Side-chain substitutions in a nanobody modelled against a Corynebacterium DUF4406 protein

The target is a DUF4406 domain-containing protein from Corynebacterium, possibly one domain of it: MTQIAMYLAGPMTGIPEYNYPTFHAAANKFRAAGYTVLSPAEDEYESQLTAPLPENAEHKYDHYLRLGIEKLLKADAVHMLQGWQSSAGATLEHDIAQKLRLAITYEEPPAS

The starting binder is a 112-residue nanobody: EVQLVESGGGLVQAGGSLRLSCVASGITSGNFIMAWYRQPPGNERDWVATIDRVYTRYADSVKGRFTVSRDNAKNTLYLQMNSLEPEDTATYYCWDVFNDIWGQGTLVTVSS

The predicted pose of the binder on its target:
């Protein structure tokens, strides 16, 4: 069975509920369209990182960024959620996806 | 507003072939992910196939028999259905995944 994995990238920090509702809605939609979805807002992925979660906020951020990059590397495609351009993590993930020539789709904003 | 109109449904003998069309009209943006769903009589809608800019994906039940394709110049999505079986009997819908727009459906009946 061939599966196409889609990673979701977008802003989380500074948004209510870490923007999880937006990530969950997108995951549901792409799963209904036949994708396997890798989302930073979900725990269903088994990470190969072995270090424990750091206690301070700065290194917690680094830890979660590493988890996101790990998921991205297992993906065949990436979907950029609205607002990704203002997120350092999502912008980095976008750069990686471009360098790896992954299929990239974008949440379309209103006309501009 | 985007509107999707399916056509090409009808009655066909088991083992036969049929090609469905889905024409998009109106303003279409971010229309890089399109899917086919089907709803057998008295049952829920099932995913059939998805096409994006890079990949096509199929439900296991139709893999090898159905082919999804797109003609961007005509804003038309196709579903070529070969080796049809009675269990393929359903109303077939096209779905614009990004815009979350559904067509009204076209009925396919496969007689034994």
């Amino acid at each position: 069975m061939t599966q196409i994995a889609m990673y979701l990238a977008g802003p989380m920090t500074g948004i209510p509920e870490y923007n999880y509702p937006t990530f969950h809605a997108a995951a549901n939609k792409f799963r209904a369209a036949g994708y396997t979805v890798l989302s930073p807002a979900e725990d269903e992925y088994e990470s190969q990182l072995t270090a424990p979660l750091p206690e301070n906020a700065e290194h917690k951020y680094d830890h979660y960024l590493r988890l996101g990059i790990e998921k991205l590397l297992k993906a065949d495609a990436v979907h950029m959620l609205q607002g990704w351009q203002s997120s350092a993590g999502a912008t980095l993930e976008h750069d990686i996806a471009q360098k790896l020539r992954l299929a990239i789709t974008y949440e379309e904003p209103p006309a501009s | 507003e985007v509107q999707l109109v399916e056509s090409g449904g009808g009655l066909v003998q088991a083992g036969g072939s049929l090609r469905l069309s889905c024409v998009a009209s109106g303003i279409t943006s971010g229309n890089f992910i399109m899917a086919w769903y089907r709803q057998p009589p008295g049952n829920e809608r099932d995913w059939v196939a998805t096409i994006d800019r890079v990949y096509t994906r199929y439900a296991d039940s139709v893999k090898g028999r159905f082919t999804v394709s797109r003609d961007n110049a005509k804003n038309t999505l196709y579903l070529q259905m070969n080796s049809l079986e009675p269990e393929d009997t359903a109303t077939y819908y096209c779905w614009d995944v990004f815009n979350d727009i559904w067509g009204q459906g076209t009925l396919v009946t496969v007689s034994s």

The site combines a target helix carrying Lys29 to Ala33, the following loop at Gly34 and Tyr35, and neighbouring strands that include Ile4 and Ala103. Initially, the binder's Tyr37, Trp47 and Thr50 hydrogen-bond to the helix backbone, Trp95 and Val97 of CDR3 lie against the helix, and CDR2 reaches the loop and strands. Numbering is sequential along each chain, not an antibody scheme.

All structures are computed, and every statement about binding is a prediction drawn from a modelled interface. Each design is compared with the baseline, the best design up to that point. Substituted residues always belong to the binder.

Design 1 changes Thr50 to Leu and Tyr55 to Glu. Thr50 touches the target's Ala33 and hydrogen-bonds to its backbone, while Tyr55 rests on the target's Ile4. Predicted affinity is far lower, and the model finds no reliable arrangement for the complex. Leucine cannot make the threonine's side-chain bond, and glutamate brings charge to a hydrophobic contact, so either could be responsible.

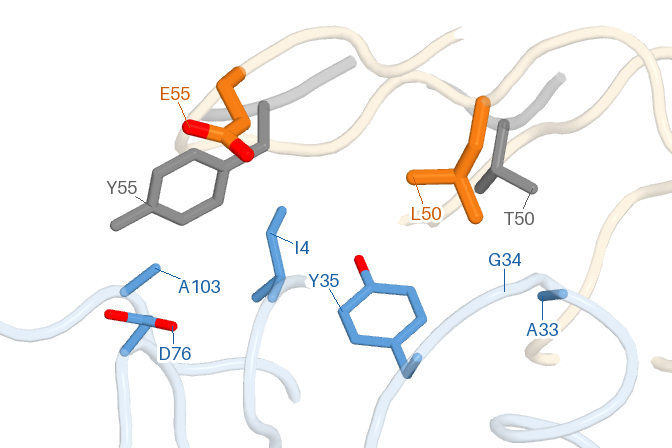
Thr50 to Leu and Tyr55 to Glu near the target's Ile4, Ala33 and Tyr35, with old side chains gray, new ones orange and target residues blue. Only one of the repeated predictions is pictured each time, with dashes for its possible hydrogen bonds; a bond that most other predictions lack is treated as absent in the text.

Design 2 substitutes Asn31 to Tyr and Phe98 to Leu. Asn31 has no stable partner, and Phe98 touches the target's Glu107. The pair is predicted to be beneficial and becomes the baseline. Tyr31 lies against the target's Tyr106, Leu98 meets the target's Phe30, and the binder's Ile33 gains contact with the target's Thr105. Better hydrophobic packing is a plausible cause, though the substitutions cannot be credited separately.

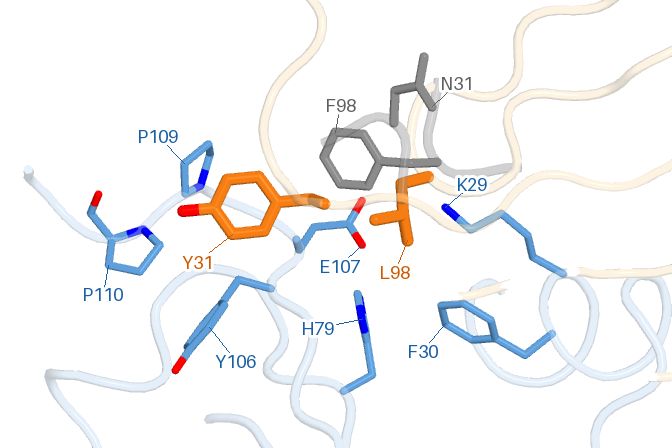
Phe98 to Leu and Asn31 to Tyr, with the target's Phe30, Tyr106 and Glu107.

Design 3 takes Tyr31 to Trp and Thr50 to Ser, altering contacts with the target's Tyr106 and Ala33, respectively. By the model, it is less likely to bind. Trp31 finds no lasting partner, and Ser50 keeps the backbone hydrogen bond but, lacking a methyl group, loses the packing on Ala33. Either loss might explain the decline.

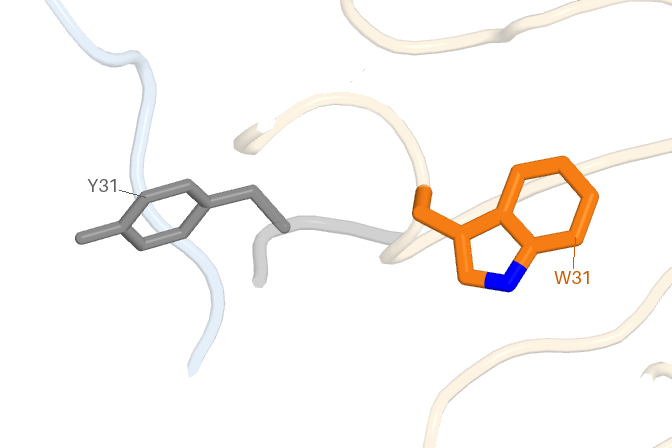
Tyr31 to Trp, with the old binder laid onto the new pose and no target residue close enough to draw.

Design 4 combines Tyr31 to Arg with Asp52 to Trp. Tyr31 sits against the target's Tyr106, and Asp52 hydrogen-bonds to the target's Tyr35. The combination is predicted to be strongly deleterious, and no dependable pose emerges. A bulky indole cannot reproduce the aspartate's hydrogen-bond acceptor, although the arginine may also contribute.

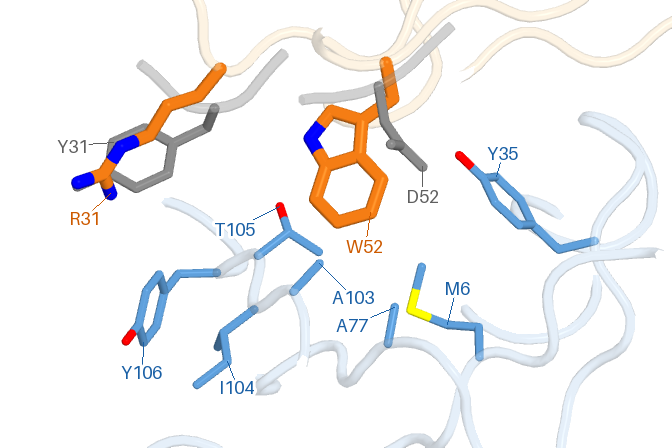
Asp52 to Trp and Tyr31 to Arg, with the target's Tyr35, Thr105 and Tyr106.

In design 5, Asp52 to Tyr accompanies Tyr55 to Leu. Asp52 bonds to the target's Tyr35, and in this baseline Tyr55 touches both Ile4 and Asp76 of the target. Predicted affinity drops sharply, leaving the binder's placement uncertain. A tyrosine hydroxyl sits much farther from the backbone than a carboxylate of aspartate and may miss Tyr35, but the leucine's share is unknown.

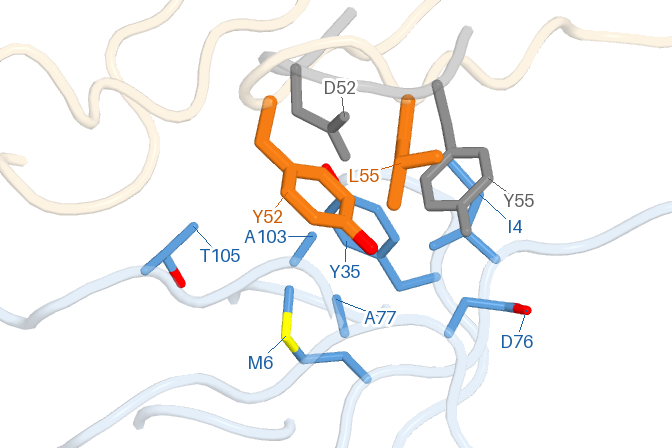
Asp52 to Tyr and Tyr55 to Leu, with the target's Ile4, Tyr35 and Asp76.

Design 6 makes one substitution, Asp52 to Pro, at the residue bonded to the target's Tyr35. It is far less likely to bind, by the model, and yields no trustworthy complex. Because proline is small, bulk alone seems an insufficient explanation at this position. Loss of the carboxylate is the common factor, though proline may also distort CDR2.

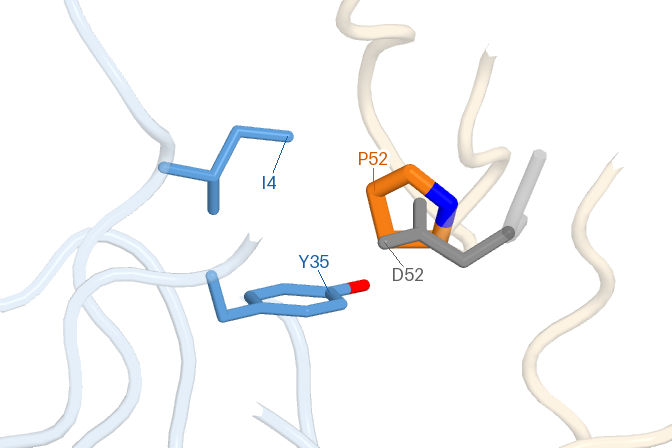
Asp52 to Pro, with the target's Ile4 and Tyr35.

Design 7 changes Thr50 to Asn, replacing the side chain that touches and hydrogen-bonds to the target's Ala33. The substitution is predicted to be highly deleterious, with no settled pose. Asparagine can donate hydrogen bonds, so polarity is apparently not enough. The position seems to need a short side chain with a hydroxyl, consistent with the milder decline of the serine-containing design.

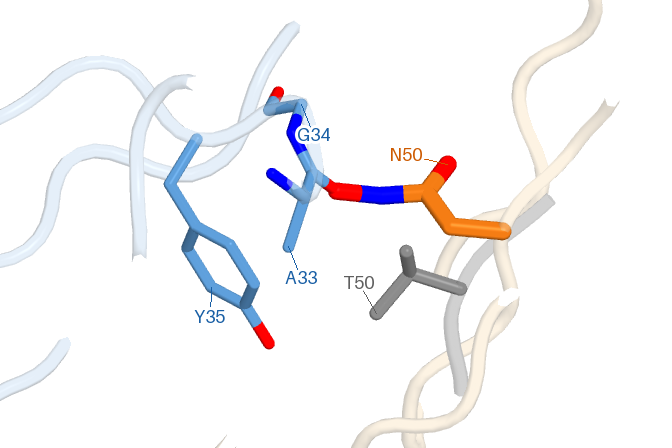
Thr50 to Asn, with the target's Ala33, Gly34 and Tyr35.

Design 8 returns Tyr31 to Asn and changes Tyr55 to Thr. The first ring contacts the target's Tyr106, and the second its Ile4 and Asp76. Together the substitutions are predicted to be neutral, and the baseline stands. Asn31 now touches Tyr106 and bonds to its backbone, while Thr55 retains only Ile4. The binder's Trp47, Thr50 and Arg57 gain interactions with the target's Ala33, Tyr35 and Gly34, respectively, perhaps compensating. Neither tyrosine appears indispensable.

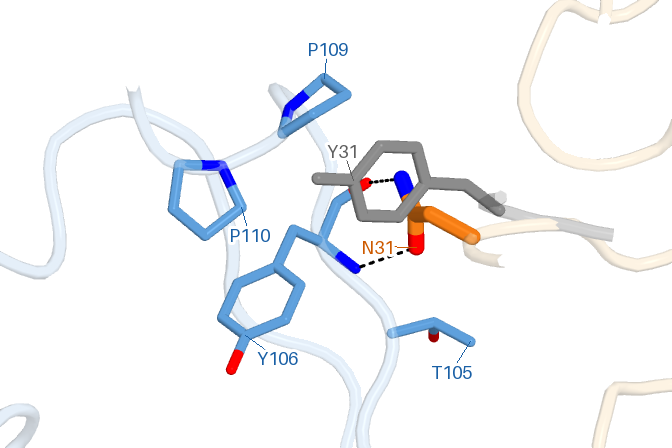
Tyr31 to Asn, with the target's Thr105, Tyr106 and Pro110.

Design 9 substitutes Trp95 to Tyr and Val97 to Phe. On the target helix, Trp95 covers Lys29, Ala32 and Ala33, and Val97 meets Lys29, Phe30 and Ala33. Predicted affinity is much lower, and the model cannot place the binder with confidence. Shrinking one side chain while enlarging the other probably spoils a close fit over the small alanines.

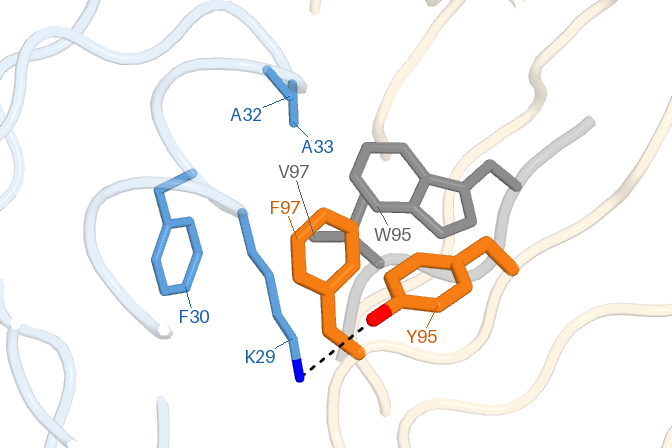
Val97 to Phe and Trp95 to Tyr, with the target's Lys29, Phe30, Ala32 and Ala33.

Design 10 makes the single substitution Val97 to Ser, where the valine nestles among the target's Lys29, Phe30 and Ala33. The model rates binding as far less likely and offers no firm pose. Serine presumably leaves this nonpolar patch poorly covered. Taken with the phenylalanine design, this suggests a need for a compact hydrophobic side chain.

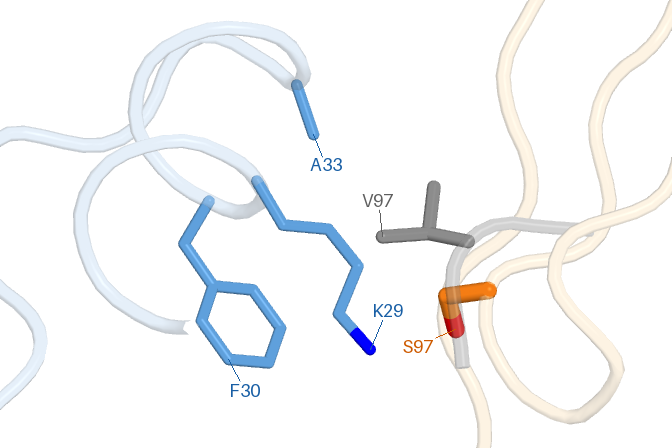
Val97 to Ser, laid onto the earlier design's pose beside the target's Lys29, Phe30 and Ala33.

Design 11 changes Arg57 to Trp. The arginine touches the target's Ile4 and Tyr35 and hydrogen-bonds to the latter. Predicted affinity is higher, and the substitution enters the baseline. Trp57 spreads across Ile4, Gly34 and Tyr35 and bonds to the Gly34 backbone. The binder's Trp47 gains a bond to the backbone of the target's Ala33, while Thr50 loses its packing there. Glycine leaves the backbone exposed, which probably suits a flat ring with its own hydrogen-bond donor.

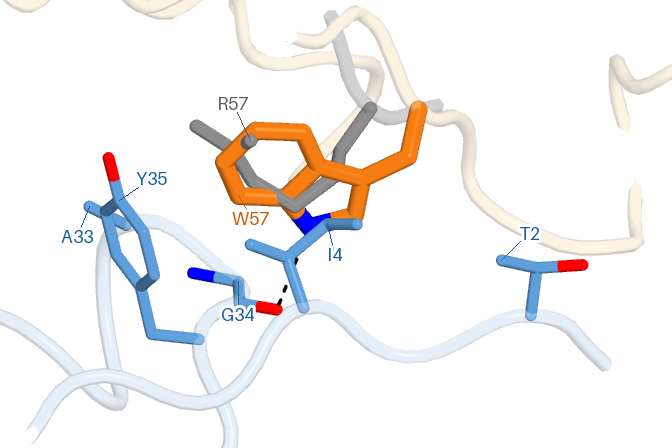
Arg57 to Trp, with the target's Ile4, Gly34 and Tyr35.

Design 12 combines Tyr31 to Val, Thr50 to Arg and Leu98 to Phe. In this baseline, Tyr31 touches the target's Thr105, Thr50 bonds to its Ala33 backbone, and Leu98 contacts its Phe30 and Thr105. The set is predicted to be severely deleterious, and the complex is no longer well defined. A long arginine at position 50 is a likely cause, given the asparagine result, but it is not isolated.

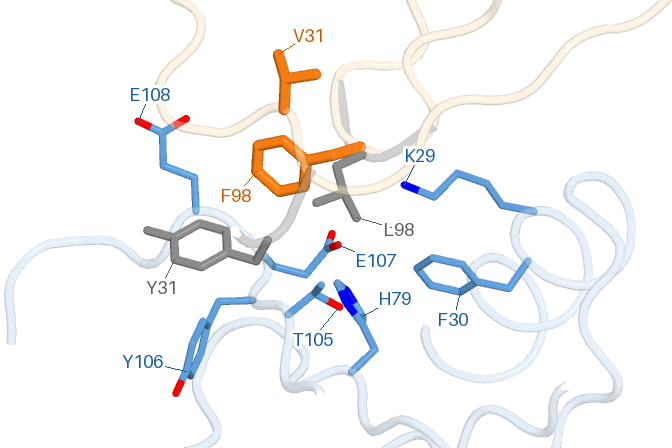
Leu98 to Phe and Tyr31 to Val, laid onto the earlier design's pose near the target's Phe30, Thr105 and Tyr106.

Design 13 takes Tyr58 to Ile, at a CDR2 position with no persistent target contact. Predicted affinity is lower. Isoleucine makes no stable contact either, so the interface does not explain the result. The tyrosine may help support the loop.

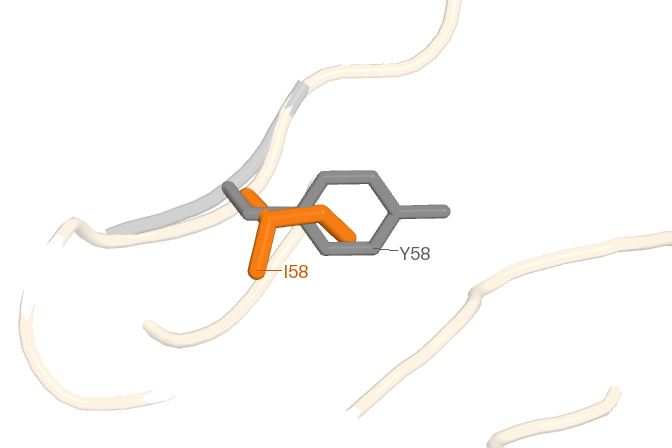
Tyr58 to Ile, with no target residue close enough to draw.

Design 14 substitutes Arg53 to Lys, Tyr55 to Arg and Leu98 to Ile. Arg53 grazes the target's Ala103, Tyr55 touches its Ile4 and Asp76, and Leu98 its Phe30 and Thr105. This design is less likely to bind, by the model. Lys53 has no steady partner, while Arg55 keeps Ile4 and bonds to the Asp76 backbone. Ile98 adds the target's His79, and the backbones of Ile98 and Val97 bond to the target's Lys29. These additional contacts leave the decline unexplained.

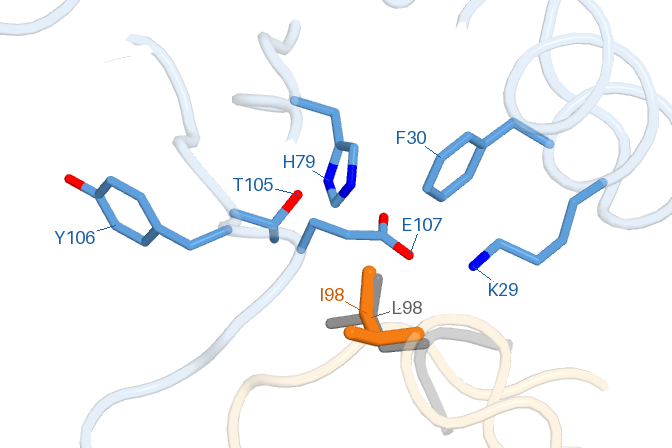
Leu98 to Ile, with the target's Lys29, Phe30, His79 and Thr105.

Design 15 pairs Tyr55 to Arg with Leu98 to Met, again altering contacts with the target's Ile4 and Asp76 and with its Phe30 and Thr105. The pair is predicted to be deleterious. Arg55 retains both partners and bonds to the Asp76 backbone, while Met98 keeps Phe30 but trades Thr105 for the target's His79. Both Arg55 designs also replace Leu98, so the cost could lie in burying a charge or in losing leucine's shape.

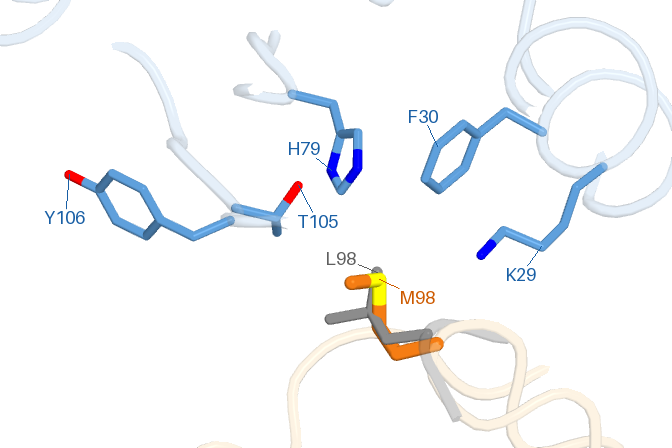
Leu98 to Met, with the target's Phe30, His79 and Thr105.

Design 16 changes Ile33 to Val, Arg53 to Ser and Val54 to Ile. The binder's Ile33 lies against the target's Tyr35, while Arg53 and Val54 only brush the target's Ala103. By the model, it is more likely to bind, and all three substitutions join the baseline. Val33 keeps Tyr35, Ser53 remains marginal, and Ile54 rests on the target's Leu102 and Ala103. The Val97 backbone also gains a bond to the target's Lys29. Isoleucine's extra carbon may improve hydrophobic packing, although its contribution is not isolated.

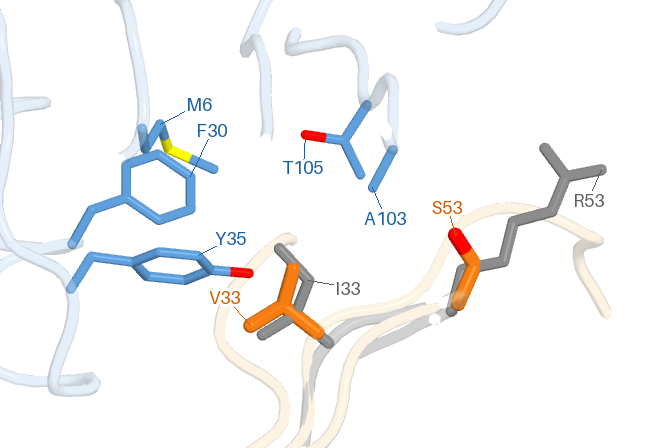
Ile33 to Val and Arg53 to Ser, with the target's Tyr35, Ala103 and Thr105.

Design 17 introduces Asp52 to Tyr alone, at the residue still bonded to the target's Tyr35. Predicted affinity falls steeply, and no credible pose remains. The tyrosine is therefore enough for a large predicted loss in this baseline, supporting the inference that the position needs a short hydrogen-bond acceptor.

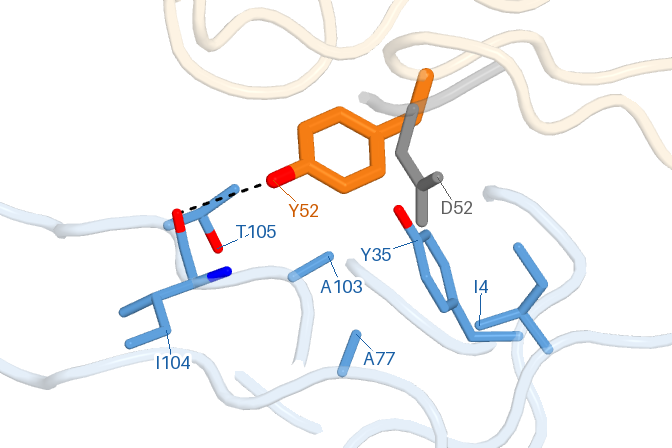
Asp52 to Tyr, with the target's Ile4, Tyr35 and Ala103.

The best design overall is design 16, with a confidently modelled interface and much higher predicted affinity than the starting binder. It carries Asn31 to Tyr, Ile33 to Val, Arg53 to Ser, Val54 to Ile, Arg57 to Trp and Phe98 to Leu.

Its sequence is: EVQLVESGGGLVQAGGSLRLSCVASGITSGYFVMAWYRQPPGNERDWVATIDSIYTWYADSVKGRFTVSRDNAKNTLYLQMNSLEPEDTATYYCWDVLNDIWGQGTLVTVSS

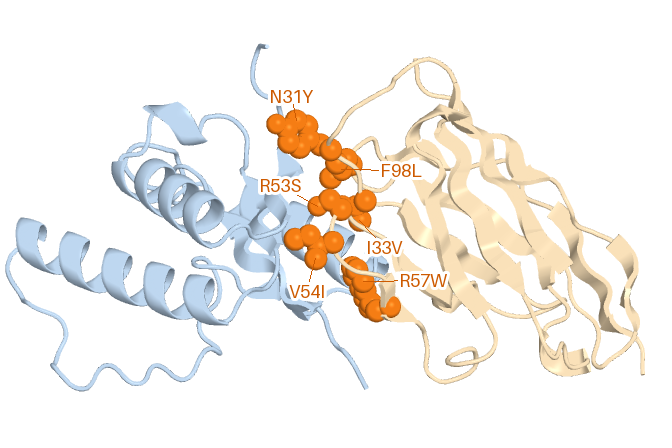
The whole final complex, with the target pale blue, the binder pale orange and side chains that differ from the start as orange spheres.

The predictions favor a binder that closely fits the end of the target helix and the following loop. The clearest preferences are for threonine at 50 bonding to the target's Ala33 backbone, aspartate at 52 bonding to its Tyr35, valine at 97 against its Lys29, Phe30 and Ala33, and tryptophan at 57 over its Ile4, Gly34 and Tyr35. The binder's Tyr37, Trp47 and Trp95 complete the helix contact, though none is varied alone. Leucine at 98 against the target's Phe30 and isoleucine at 54 against its Leu102 and Ala103 are favored only as parts of combinations. Positions 31 and 55 accept the smaller pair of asparagine and threonine.

The predictions argue against longer side chains at 50, replacing Asp52, polar or bulky residues at 97, and isoleucine for Tyr58, and more tentatively against charge at 55. Extra hydrogen bonds do not by themselves raise predicted affinity at this site.